Interviewer: The binder, a nanobody, covers a surface of helices and adjoining loops on the metallopeptidase ImmA from Paenibacillus.

The target sequence is: MRLPKQSVLQLLKIYKTNNPFTIASRKGITVLYEQLGDILGYYSTYKRMKFIHLNRDNGESVQRFVIAHELGHVMMHPNLNTPFLRKNTLLSVDRIEREANEFAVELLISDKLLLEGVSIYDAAAACGVPEEVAHLKSKPDGMKASVRKFWTKEDSYFTL

The starting nanobody is: QVQLVESGGGLVQAGGSLRLSCAASGFTSSDYTMHWYRQAPGKEREWVAAIWWSDGTAHYADSVKGRFTISRDNAKNTVYLQMNSLKPEDTAVYYCNVRDQNYYVSEDSYWGQGTQVTVSA

How should we read the edits?

Designer: Every structure and binding effect here is computed, with nothing measured. Numbering is sequential along each chain, not by an antibody scheme. Each step edits the template, meaning the best design so far, and is compared with it.

Interviewer: We begin with H35Y, H59F, N102D and Y104R. The binder's H35 rests on the target's A126, H59 on A125 and G128, N102 on T17, and Y104 on L12 and K16. Do these edits improve complementarity?

Designer: No, predicted binding worsens greatly, and the template stays. No reliable pose emerges. Tyrosine might crowd the target's A126, but no single edit can be blamed.

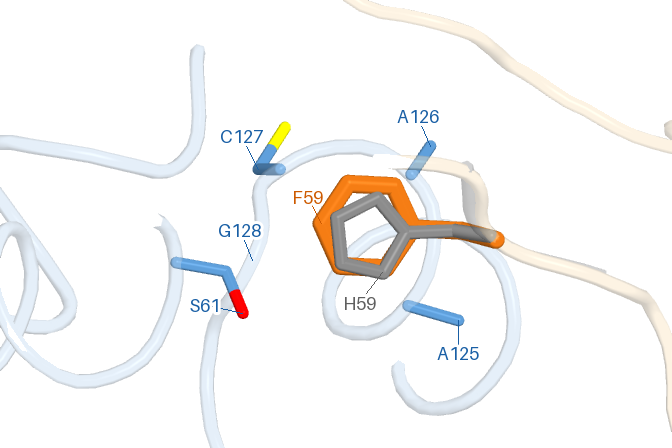
H59F is overlaid on the earlier pose near target A125 and G128, with the old side chain gray, the new one orange and target residues blue. Dashes in these pictures mark polar contacts in a single prediction; the text follows the consensus of the predictions, so the two can differ.

Interviewer: Take W52R, T57S, Q101G and E107D. In CDR2, W52 lies against target R64 and C127 and hydrogen-bonds to A126's backbone, while T57 grazes E60 and S61. In CDR3, Q101 and E107 make backbone hydrogen bonds to target N18 and K112, respectively. Does this set raise, lower or preserve binding?

Designer: It lowers predicted binding, so we drop it. The pose is uncertain. An arginine beside the target's R64 could be repelled, and glycine could slacken CDR3.

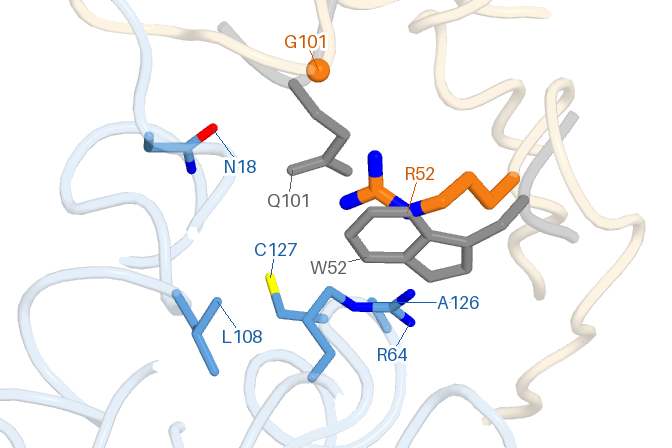
W52R and Q101G are shown with target N18, R64, A126 and C127.

Interviewer: Next come D31G, D55E, Y103M and Y104R. The binder's D31 brushes target N19, and D55 sits against the like-charged E60. Y104 covers target L12 and K16, while Y103 nestles among L12, N18, L107 and S110, hydrogen-bonding to the backbones of E106 and L107. Which way does affinity shift?

Designer: Downward, by prediction, and the template stands. There is no dependable pose to inspect, though removing both tyrosines plausibly costs aromatic packing.

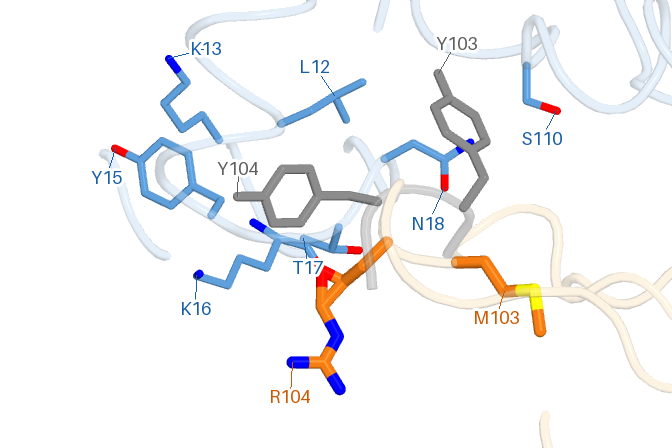
Y104R and Y103M are shown with target L12, K16, N18 and S110.

Interviewer: Consider T33L, T57S, Q101D and V105I. The binder's T33 has no stable contact, T57 skims target E60 and S61, V105 skims K16, and Q101 has its backbone bond to N18. What happens to the interaction?

Designer: It is predicted to loosen sharply, so none is kept. The binder cannot be placed with confidence, leaving the cause open.

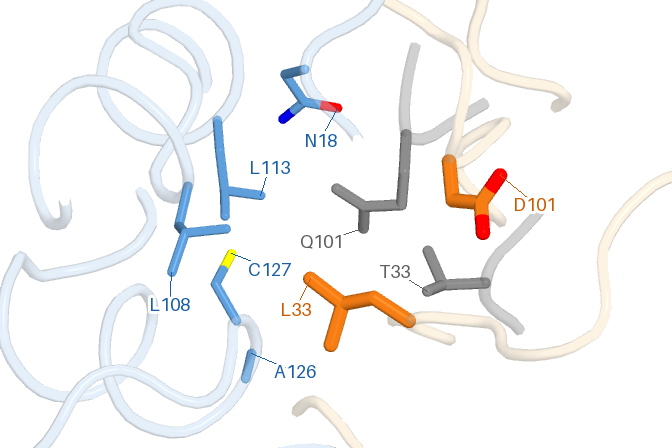
Q101D and T33L are shown with target N18, L108, L113 and A126.

Interviewer: Now Y32I and Q101N. Y32, in CDR1, has no consistent partner, and Q101 bonds to target N18. Is binding tightened or loosened?

Designer: Tightened, by the look of the prediction, and both edits enter the template. I32 still has no steady contact, and N101, a shorter amide, keeps the backbone bond. Framework Y37 now meets target V118, and framework D62 no longer sits near the target's like-charged E131. The binder may settle differently, but neither edit can take sole credit.

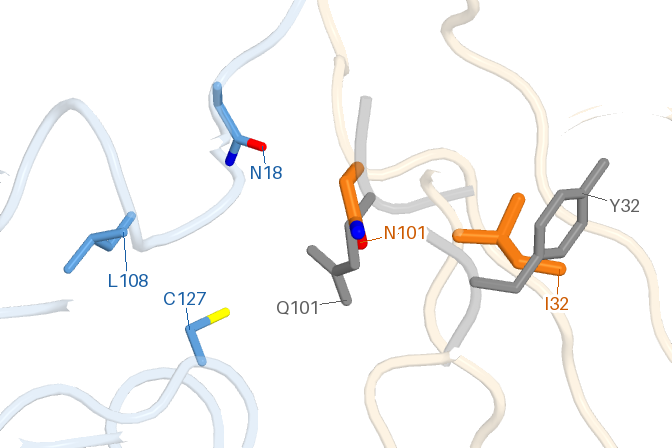
Q101N and Y32I are shown with target N18, L108 and C127.

Interviewer: Then D31S, S54G, N101Y and D108F. In this template, D31 hydrogen-bonds to target T17 and N101 to N18, while S54 and D108 lightly touch target N19 and K112, respectively. Is binding impaired?

Designer: Yes, severely in the prediction, and all are discarded. No trustworthy pose results. Bulky rings replacing small polar residues might distort CDR3.

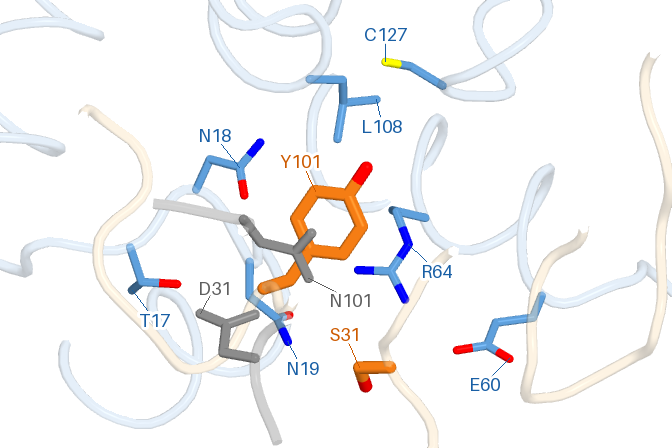
N101Y and D31S are shown with target T17, N18, N19 and R64.

Interviewer: Try Y103M alone. The tyrosine now rests on target L12 and S110 and hydrogen-bonds to E106's backbone. Does methionine improve the fit?

Designer: No, modelled binding worsens, so tyrosine stays. M103 only grazes target N18, and the binder also loses N101's bond to N18 and N102's contact with T17. Methionine has neither ring nor hydroxyl, which suggests tyrosine uses these to anchor this stretch of CDR3.

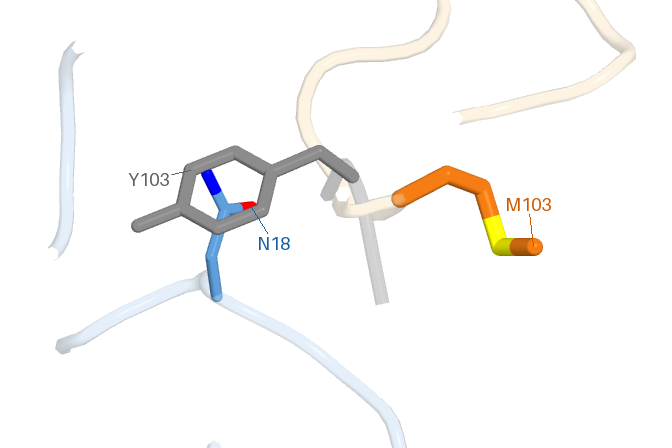
Y103M is shown beside target N18, with the old binder overlaid on the new pose.

Interviewer: W52L replaces the tryptophan lying against target R64 and C127. Does that raise, lower or preserve binding?

Designer: It lowers computed binding greatly, and W52 remains. No convincing pose survives. Leucine is hydrophobic too, so I infer that the site needs the broad, flat indole, a good partner for an arginine.

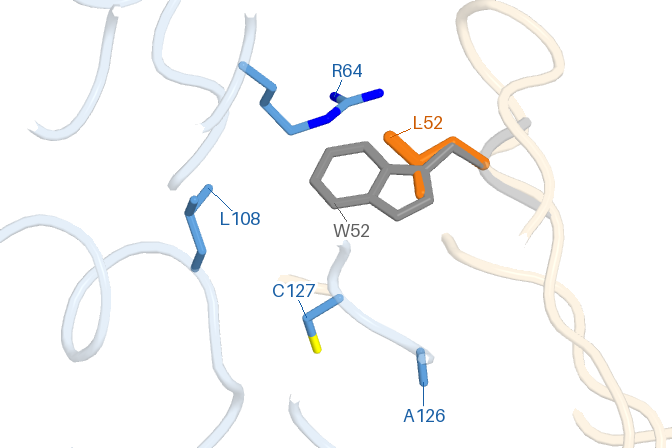
W52L is overlaid on the earlier pose near target R64, L108, A126 and C127.

Interviewer: N101D alters the residue with the backbone bond to target N18. In which direction does affinity move?

Designer: Steeply downward, the prediction says, so we keep asparagine. The pose is unresolved. Aspartate is nearly the same shape, so the likely trouble is its charge or the missing amide donor. That also fits the earlier set containing Q101D.

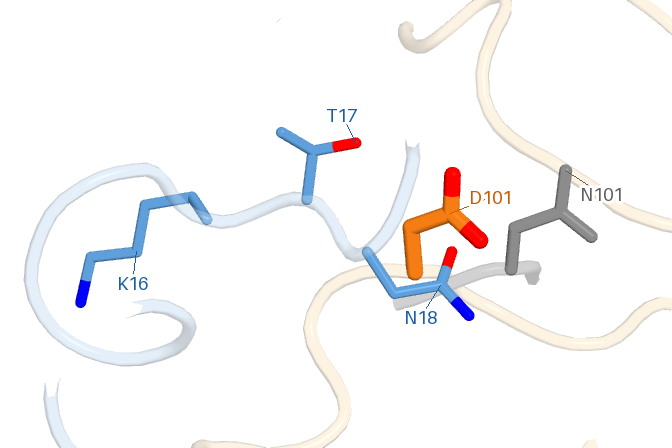
N101D is shown with target K16, T17 and N18.

Interviewer: What about Y103H with D108G? Y103 contacts target L12, S110 and the E106 backbone, and D108 just reaches K112. What does the pair do to the interaction?

Designer: It loosens the modelled interaction considerably, leaving no reliable pose, and the template is unchanged. Histidine may be too short to stand in for tyrosine, although the flexible glycine could contribute.

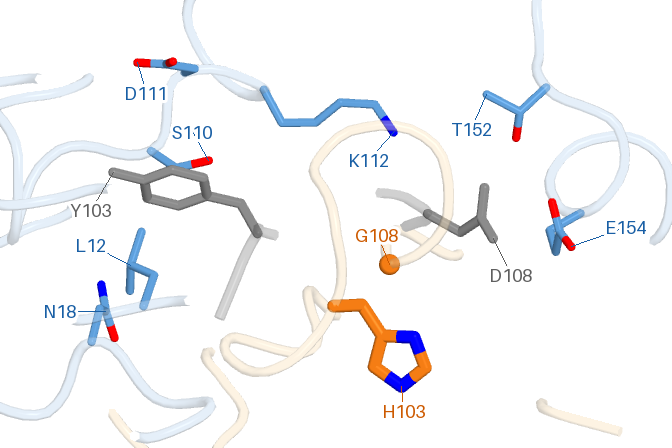
Y103H and D108G are overlaid on the earlier pose near target L12, N18, S110 and K112.

Interviewer: Now A50V and D108P. The binder's A50 sits on target A126, and D108 brushes K112. Is binding tightened or loosened?

Designer: Seemingly neither; predicted binding is about the same, and we retain the template. V50 still sits on A126, while P108 has no lasting contact. The binder's H59 and N101 lose hydrogen bonds to target A125 and N18, and N102 leaves T17. The contacts don't explain why those losses are tolerated.

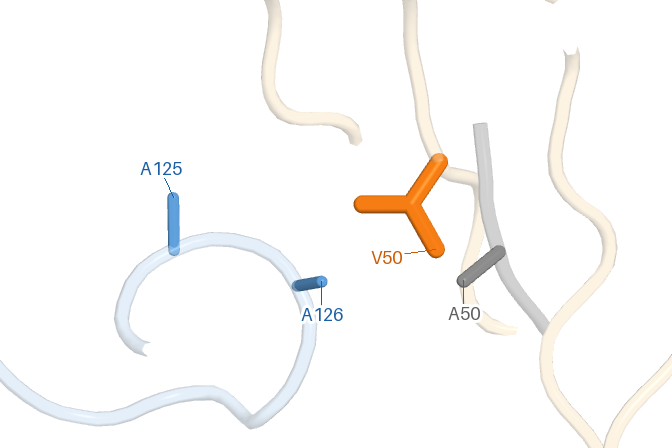
A50V is shown with target A125 and A126.

Interviewer: D31E lengthens the CDR1 acid that hydrogen-bonds to target T17. Is binding impaired?

Designer: Yes, it is predicted to be, so aspartate stays. The pose shifts: E31 hydrogen-bonds to target N19 and forms a salt bridge with R64, while the binder's D108 gains one with K112. Those gains don't account for the decline. Perhaps the longer side chain seats the binder less well overall.

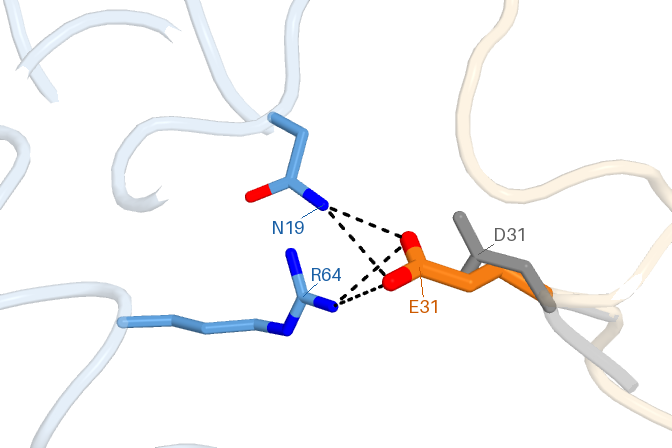
D31E is shown with target N19 and R64, with the old binder overlaid on the new pose.

Interviewer: Take T33I, T57S, S106N and E107D. The binder's T33 and S106 lack steady contacts, T57 now hydrogen-bonds to target E60 and R64, and E107 has a backbone bond to K112. Which way does affinity go?

Designer: Strongly upward in the prediction, and all four join the template. D107 hydrogen-bonds to target S110 and lies against K112. I33 grazes target A126, S57 grazes S61, and N106 has no steady partner. Elsewhere, the binder's W52 gains contact with E60 and regains its bond to A126's backbone, and D108 forms a salt bridge with K112, though H59 loses its bond to A125's backbone. The shorter acid may seat CDR3 better, but the credit belongs to the group.

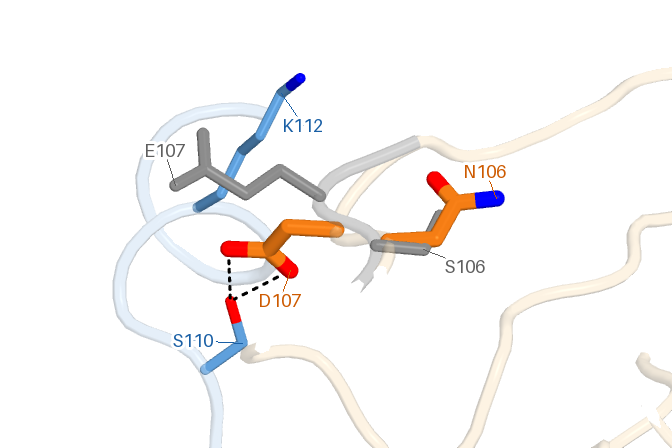
E107D and S106N are shown with target S110 and K112, with the old binder overlaid on the new pose.

Interviewer: Next is D31N. In this template, D31 forms a salt bridge with target R64 but also lies near the like-charged E60. What does neutralizing it do?

Designer: It greatly loosens the predicted interaction, so D31 is kept. No clear pose emerges. Attraction to R64 probably outweighs repulsion from E60. Since glutamate also fares worse, on the previous template, length seems to matter alongside charge.

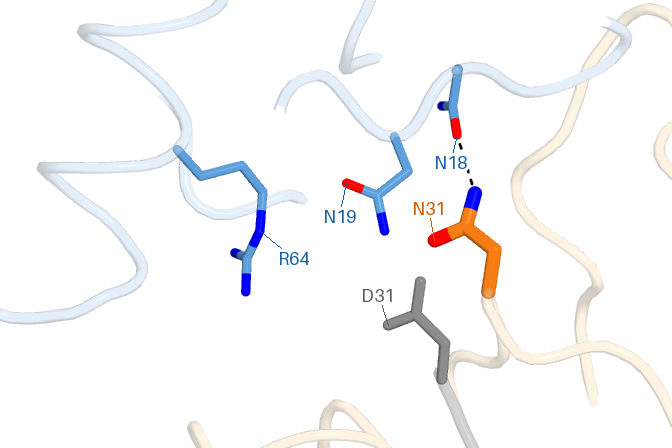
D31N is shown with target N18, N19 and R64.

Interviewer: H35N changes the CDR1 histidine resting on target A126. Is binding tightened or loosened?

Designer: Tightened, as modelled, and N35 enters the template. It only skims A126, and the binder's H59 loses a hydrogen bond to target S61, so the contacts offer no direct explanation. A smaller neutral residue may leave the helix more room, consistent with the poor showing of the set containing H35Y.

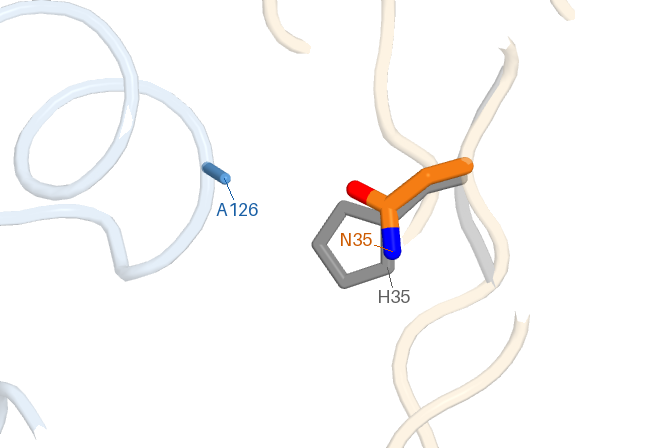
H35N is shown beside target A126.

Interviewer: N35D puts an acid where asparagine lightly touches target A126. Is binding impaired?

Designer: Yes, heavily by prediction, so N35 stays. D35 makes no steady contact. The binder loses D31's salt bridge to R64, along with A50's packing and W52's hydrogen bond at A126. New bonds from its R99 to A126's backbone and from D107 to K112 do not compensate. A charge is probably costly beside this nonpolar patch.

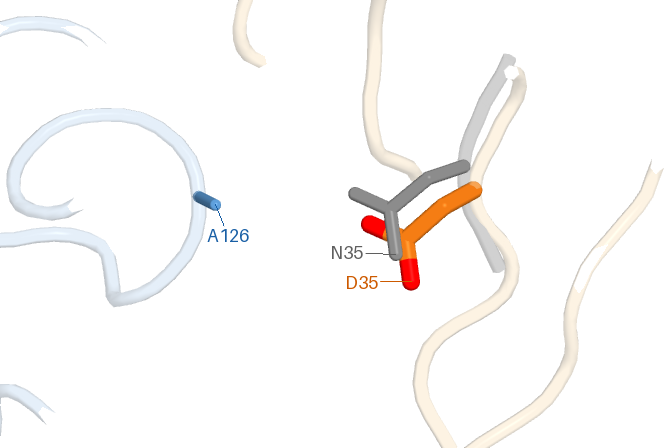
N35D is shown beside target A126.

Interviewer: Which design comes out best overall?

Designer: The one carrying Y32I, T33I, H35N, T57S, Q101N, S106N and E107D. It is predicted to bind far better than the start, with a confidently modelled interface.

Its sequence is: QVQLVESGGGLVQAGGSLRLSCAASGFTSSDIIMNWYRQAPGKEREWVAAIWWSDGSAHYADSVKGRFTISRDNAKNTVYLQMNSLKPEDTAVYYCNVRDNNYYVNDDSYWGQGTQVTVSA

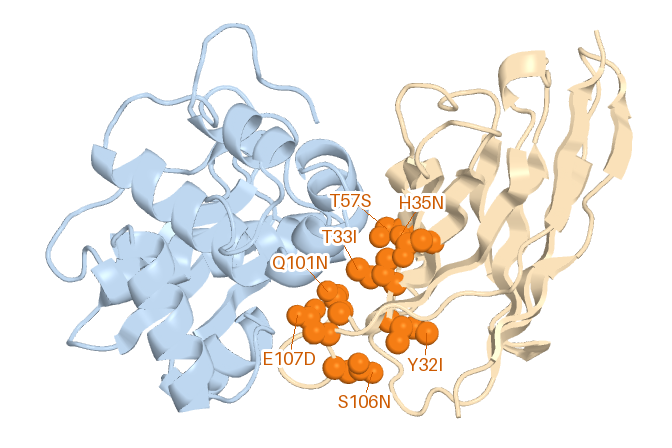
The final complex shows the target in pale blue and the binder in pale orange, with side chains that differ from the start as orange spheres.

Interviewer: What does this target want from a binder?

Designer: The predictions favor aromatic anchors: W52 against the target's S61, R64 and C127, and Y103 against its N18, L107 and S110, both hydrogen-bonding to target backbone. They favor a short acid at binder position 31 facing R64, a neutral amide at 101 beside N18, and a small neutral residue at 35 near A126.

Around these, framework Y37 and W47 cover the target from V118 to A126, and Y104 rests on its L12, K16 and T17. The binder's D107 and D108 meet target K112, and its R99 pairs with E116, though no step isolates these supporting contacts.

The predictions argue against swapping either anchor for a nonaromatic side chain, lengthening or neutralizing D31, and placing an acid at binder position 35 or 101.